User: An arginine on one strand of the target, a bacterial DUF1801 domain-containing protein, meets a tyrosine, a phenylalanine and a glutamate from a 63-residue minibinder.

The target sequence is MSPAPQPHIPEVEAWFATTGDREPDLRAVDALIREHAPHLRPAMSGDMIGYGLIDYRPRSAKETRQLPILSLANQKRHMSLYACAVIDGEYVAELYADRLGSVSCGKSCIRFTRADRLDQAGLAEMLATIDERYARGDTLYG

The starting binder is QKPGTREAILELLYQYSFLRELYKNGKFKPDSKAFRAFKKFDKYLKRLMIKYFGFDEDFFELP

Here is the predicted structure of the unmutated complex.
């Protein structure tokens, strides 16, 4: 039995309030992420919602930063889901590109103008695959 | 085409996160030396992320 989706923190809710007419689409994609990738906890990461933030500090830096496995973005011409994950030597977005619907897909990005242009089943499968690998401690960056 | 190593991916994401924060919180004067240096580094970082991770230019749009 899947856990119930967790409430958004106030910072993420405030971000949704800034998204105007795209709020229903962004919330729909967020809901799919939270349902199918529940181990990737949401938090703000810059101007995007980050999911699955990991701590990272390069040897040359003094500050640790949190970096997301997934990022949901509201951009000028479209919305984007960024997935800079590598599974079995392949960029995960490329692996699923032909199953994501009528959307524009790069190596690590999925661009959409409406949530209903996404193939929900294909997206859910991609999300669950990332979540499963994350939950068992697999590297998702190569 | 093979993706980069874990540390290379994390390093580029780290630098991008730093530049976004600097832009958001920095008070660059238009046409200043500091702003031009920021734009050059930003451009260089974008090229690397496009080349090695397949991001597109929309990922890098500043608000």
């Amino acid at each position: 039995m899947s856990p119930a989706p967790q409430p958004h923190i106030p910072e993420v809710e405030a971000w949704f309030a800034t998204t105007g007419d795209r709020e229903p689409d962004l919330r729909a994609v967020d809901a799919l992420i939270r349902e199918h990738a529940p181990h990737l906890r949401p938090a703000m990461s810059g101007d995007m919602i980050g999911y699955g933030l990991i701590d990272y500090r390069p040897r040359s830096a003094k500050e640790t930063r949190q970096l997301p496995i997934l990022s949901l973005a509201n951009q000028k011409r479209h919305m984007s889901l960024y997935a800079c994950a590598v599974i079995d030597g392949e960029y995960v977005a490329e692996l699923y590109a032909d199953r994501l619907g009528s959307v524009s897909c790069g190596k690590s990005c999925i661009r959409f103008t409406r949530a209903d242009r996404l193939d929900q089943a294909g997206l859910a499968e991609m999300l669950a695959t990332i979540d499963e690998r994350y939950a068992r401690g697999d590297t998702l960056y190569g | 085409q093979k993706p980069g190593t874990r540390e290379a991916i994390l390093e580029l994401l780290y630098q991008y996160s730093f530049l976004r924060e600097l832009y958001k919180n920095g008070k660059f004067k238009p046409d200043s030396k500091a702003f031009r240096a920021f734009k050059k580094f930003d451009k260089y970082l974008k090229r690397l992320m496009i080349k090695y991770f397949g991001f597109d230019e929309d990922f890098f749009e500043l608000p």

How do the two fit together?

Expert: The binder's first helix lies along the target's Tyr141, Tyr56, Pro58 and that arginine, Arg65. Its C-terminal loop reaches target Tyr82, Arg77 and Arg111. All structures and binding outcomes here are computed, not measured. Each round is compared with the current lead, the best design so far.

User: What do Glu21→Asp and Gly54→Glu do to the binder?

Expert: Predicted binding is about the same, so neither is kept. Asp21 preserves the helix's salt bridge to target Arg65. In the loop, Glu54 pairs with target Lys107 but approaches the like-charged Glu94, which may offset the gain.

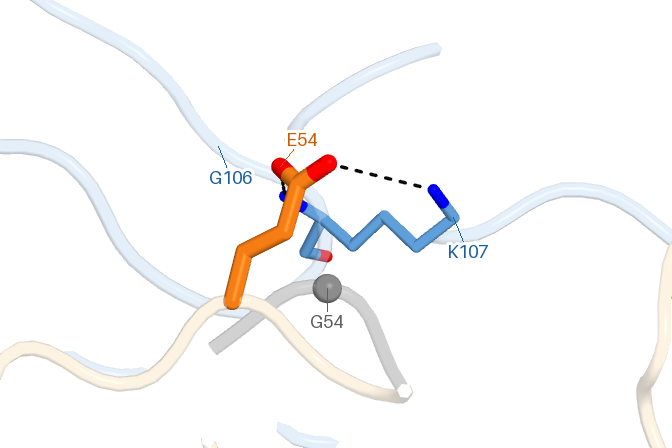
Gly54→Glu beside target Gly106 and Lys107, with the old side chain gray, the new orange and target residues blue. In every panel, a dashed line is a polar contact in that particular model; the text counts only contacts that most of the models share.

User: And Tyr14→Asn with Phe18→Trp?

Expert: The modelled interaction gets weaker, and no reliable pose emerges. In the lead, Tyr14 nestles among target Tyr56, Pro58, Ala61 and Arg65 and hydrogen-bonds to Glu63's backbone, while Phe18 rests on Arg65. Small Asn probably cannot fill that space, though Trp18 may share the blame.

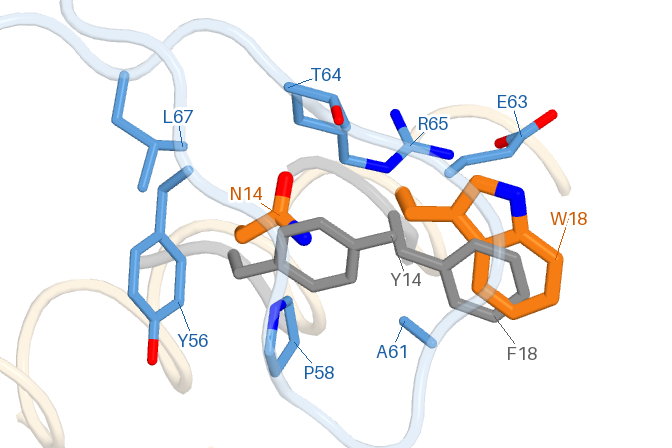
Tyr14→Asn and Phe18→Trp, laid onto the earlier pose, near target Tyr56, Pro58 and Arg65.

User: What about Leu10→Val, Gln15→Trp and Gly54→Glu?

Expert: This design is predicted to bind better and becomes the current lead. The pose shifts, with Val10 keeping target Tyr56 and Tyr141 while trading Ile54 and Leu67 for Cys84. Trp15 covers target Pro58, Ser60 and Ala61, where Gln made no lasting contact, and Glu54 only grazes Arg111. The broad ring plausibly helps, but no substitution is isolated.

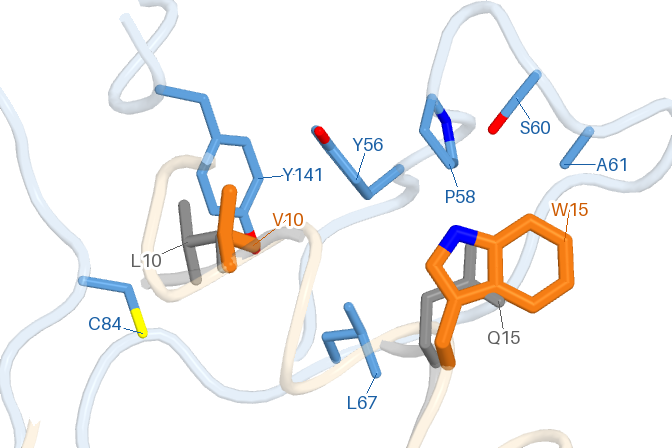
Leu10→Val and Gln15→Trp near target Tyr56, Pro58, Ser60 and Tyr141, with the old binder laid onto the new pose.

User: Ile9→His and Asp58→Glu?

Expert: Modelled binding holds level, and the lead stands. His9 keeps Ile's contact with target Cys84 and adds Tyr91, while position 58 stays at the fringe with either acid.

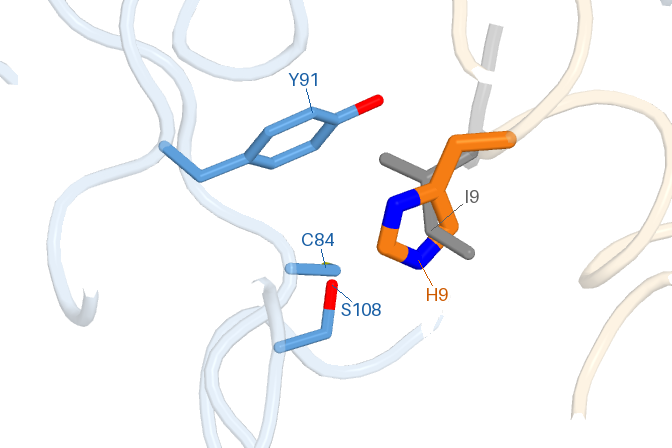
Ile9→His near target Cys84 and Tyr91, with the old binder laid onto the new pose.

User: How does Tyr16→Trp fare?

Expert: The prediction is essentially unchanged, so Tyr stays. Neither ring at this helix position engages the target consistently.

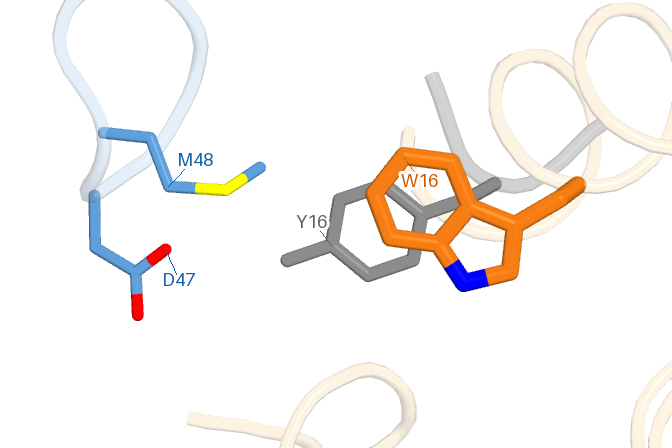
Tyr16→Trp near target Asp47 and Met48.

User: Glu11→Gln, Tyr16→Asp and Glu21→Asn?

Expert: The trio is predicted to bind worse. Gln11 still lies against target Tyr56 and Pro58, and position 16 still makes no lasting contact. Neutral Asn21 loses the salt bridge to target Arg65, the likeliest cost.

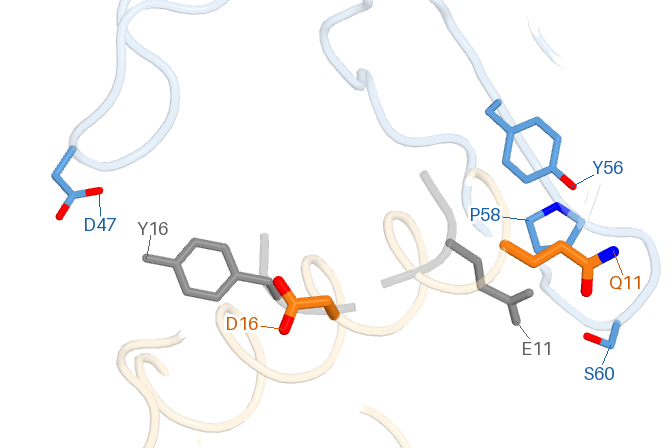
Glu11→Gln and Tyr16→Asp near target Asp47, Tyr56 and Pro58.

User: Glu11→Leu with Trp15→Val?

Expert: These weaken the modelled interaction. Leu11 keeps target Pro58 but loses Tyr56, and Val15 seems too short for the Pro58, Ser60 and Ala61 surface that Trp covers.

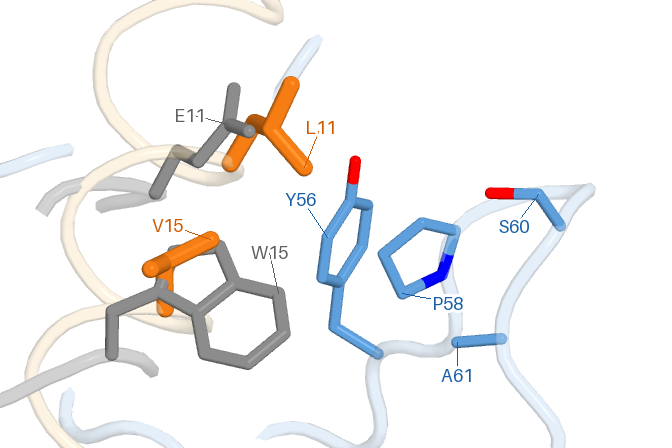
Glu11→Leu and Trp15→Val near target Tyr56, Pro58, Ser60 and Ala61.

User: What happens with Arg6→Lys and Ile9→His?

Expert: The modelled interaction gets stronger, and both enter the lead. Arg6 has no stable partner after the pose shift, whereas Lys6 lies against target Val86, Gly89, Tyr91 and Gly142 and hydrogen-bonds to Gly89's backbone. His9 keeps target Cys84 and adds packing and a hydrogen bond with Tyr91. His9 brought no gain alongside Glu58, so Lys6 or the pairing may be what matters.

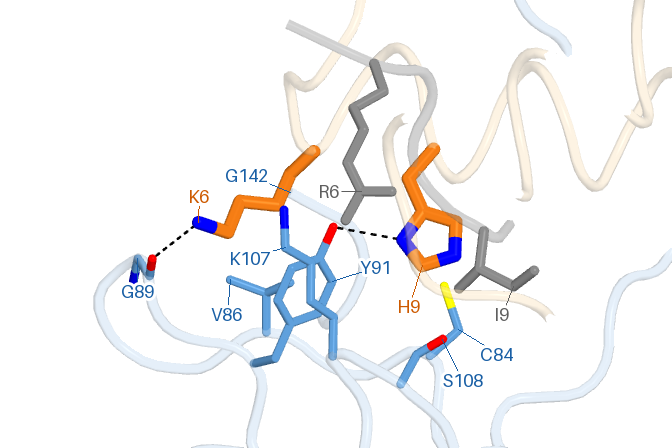
Arg6→Lys and Ile9→His near target Cys84, Val86, Gly89 and Tyr91.

User: Arg20→Tyr and Glu21→Gln?

Expert: Predicted binding is far worse. The helix gives up its salt bridges from Arg20 to target Asp47 and from Glu21 to target Arg65. Tyr20 still hydrogen-bonds to Asp47, but that apparently cannot replace charge pairing.

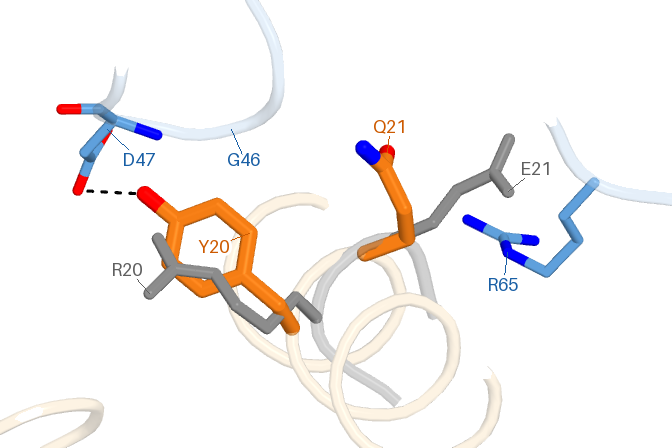
Arg20→Tyr and Glu21→Gln near target Gly46, Asp47 and Arg65.

User: Tyr14→His and Glu54→Lys?

Expert: The modelled interaction gets much weaker, with no dependable pose. His may fall short of Tyr14's reach to the backbone of target Glu63, and Lys54 would put a positive charge near target Lys107 and Arg111. Either could be responsible.

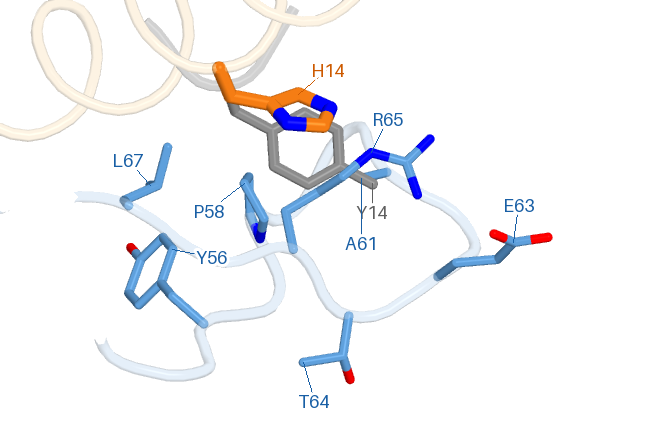
Tyr14→His near target Tyr56, Pro58, Glu63 and Arg65.

User: Asp58→Ile alone?

Expert: It is predicted to bind worse. In the current lead, Asp58 forms a salt bridge with target Arg77 and a hydrogen bond with His78. Nonpolar Ile can do neither and loses steady contact.

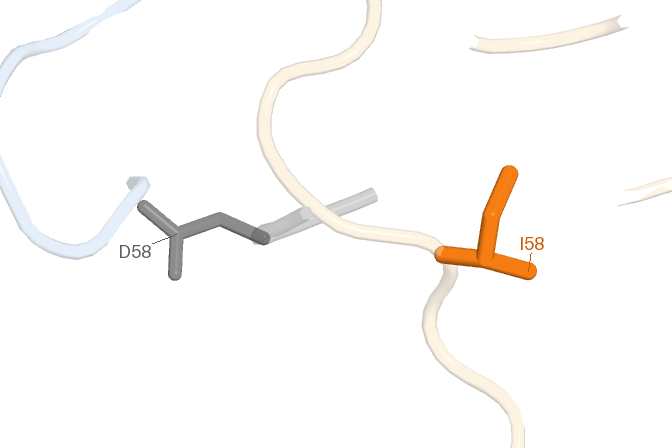
Asp58→Ile, with the old binder laid onto the new pose and no target residue near enough to draw.

User: And Lys6→Ala?

Expert: Modelled binding becomes far weaker. Ala still touches target Val86 and Tyr91 but loses Gly142 and the hydrogen bond to Gly89. New backbone bonds to Tyr91 do not compensate, which suggests that lysine's reach and amino group matter.

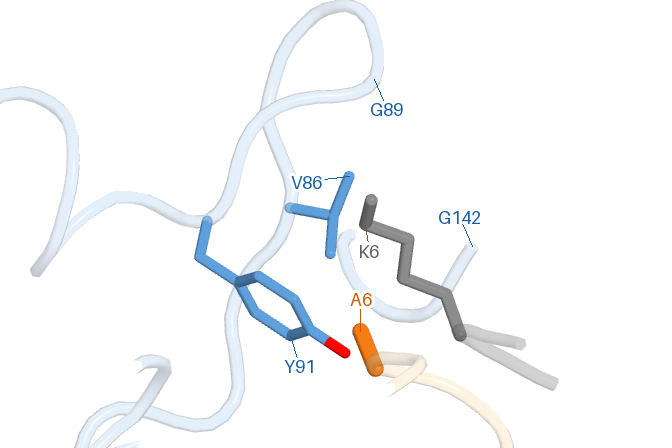
Lys6→Ala near target Val86, Gly89, Tyr91 and Gly142.

User: Leu13→Val, Glu57→Gln and Phe59→Val?

Expert: Together they are predicted to bind much worse. Val13 moves from target Cys84 to Leu67, and Gln57 loses a glancing contact with Arg77. Val59 keeps Phe's partners, target Met48 and Tyr82, presumably with less surface. The cause cannot be pinned on one substitution.

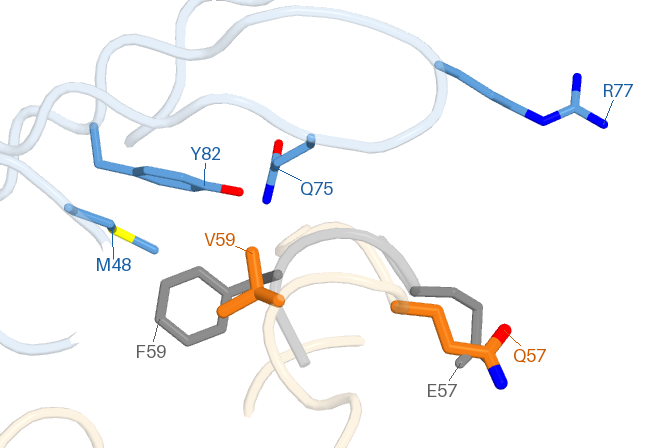
Phe59→Val and Glu57→Gln near target Met48, Arg77 and Tyr82.

User: What does Phe18→Gln do?

Expert: The modelled interaction gets weaker, even though Gln keeps contact with target Arg65 and adds a hydrogen bond. A flat aromatic face probably suits that arginine better.

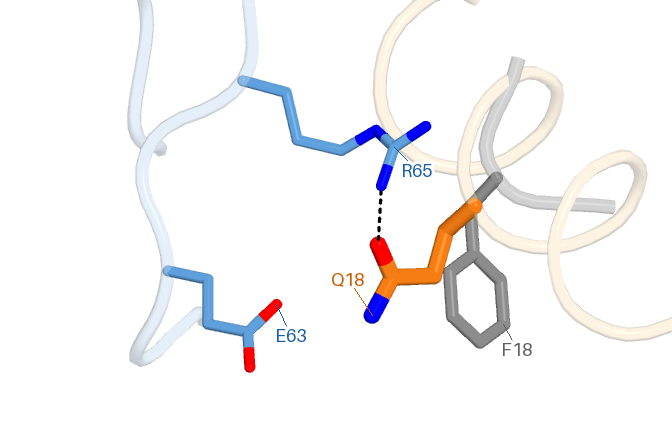
Phe18→Gln near target Glu63 and Arg65.

User: Glu11→Asp, Glu54→Asp and Asp58→Glu?

Expert: Predicted binding is worse. Asp11 hydrogen-bonds to target Tyr56 instead of Ser60, and Asp54 loses the backbone bond to target Arg111. Glu58 keeps the salt bridge with target Arg77 but loses His78. With every charge preserved, side-chain length seems to count.

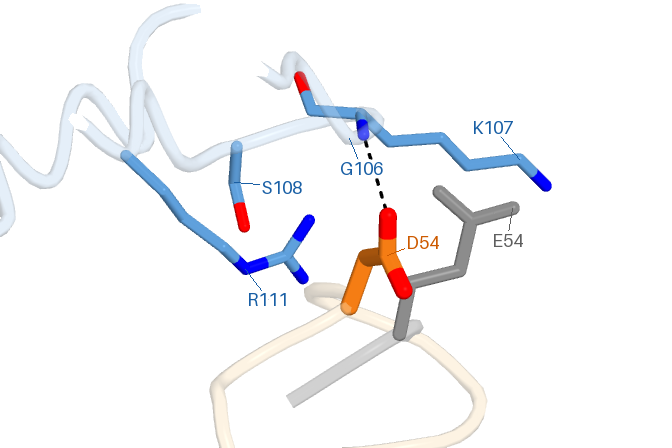
Glu54→Asp near target Gly106, Lys107 and Arg111.

User: Lys6→Gln, Phe55→Ile and Glu57→Trp?

Expert: This set is predicted to bind far worse. Gln6 gives up target Gly89 for the backbones of Cys84 and Leu140. Ile55 still meets target Tyr82, now joined by Trp57. Losing lysine fits the Ala6 result, though the loop substitutions may contribute.

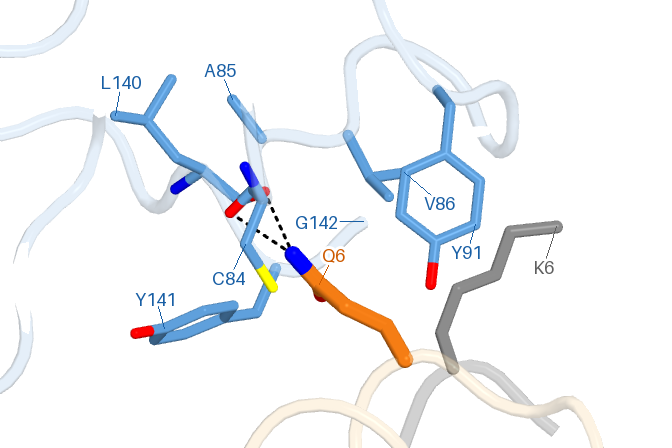
Lys6→Gln near target Cys84, Val86, Tyr91 and Leu140.

User: Phe55→Tyr?

Expert: The modelled interaction gets much stronger, making this the lead. Tyr55 keeps the loop's contact with target Tyr82 and also reaches Cys109. The hydroxyl may improve the fit, but the contacts do not fully explain so large a gain.

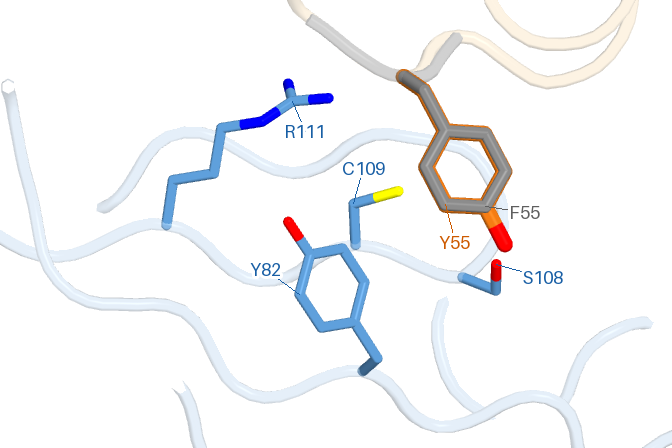
Phe55→Tyr near target Tyr82, Ser108, Cys109 and Arg111.

User: Which design comes out best?

Expert: That last one, carrying Arg6→Lys, Ile9→His, Leu10→Val, Gln15→Trp, Gly54→Glu and Phe55→Tyr. It is predicted to bind far better than the start, with a confidently modelled interface.

Its sequence is QKPGTKEAHVELLYWYSFLRELYKNGKFKPDSKAFRAFKKFDKYLKRLMIKYFEYDEDFFELP

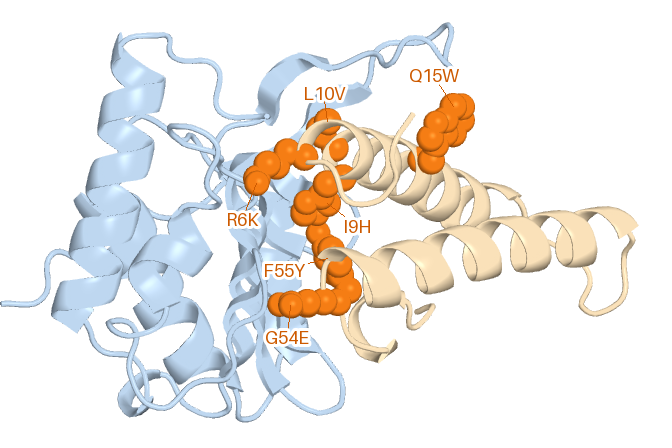
The final complex, with the target pale blue, the binder pale orange and side chains that differ from the start as orange spheres.

User: So what does this target want from a binder?

Expert: Along the helix, the predictions favor Lys6 reaching the backbone of target Gly89, with His9 beside target Tyr91. They favor aromatics too: Tyr14 between target Tyr56 and Arg65, Trp15 over Ser60 and Ala61, and Phe18 on Arg65, which also pairs with an acid at binder position 21.

In the loop, they favor Tyr55 and Phe59 against target Tyr82, and Asp58 facing target Arg77 and His78. The clearest things to avoid are Ala at 6, Gln at 18 and Ile at 58. Shrinking the aromatics at 14, 15 or 59, or neutralizing 21, also looks unfavorable, though those changes appear only in combinations.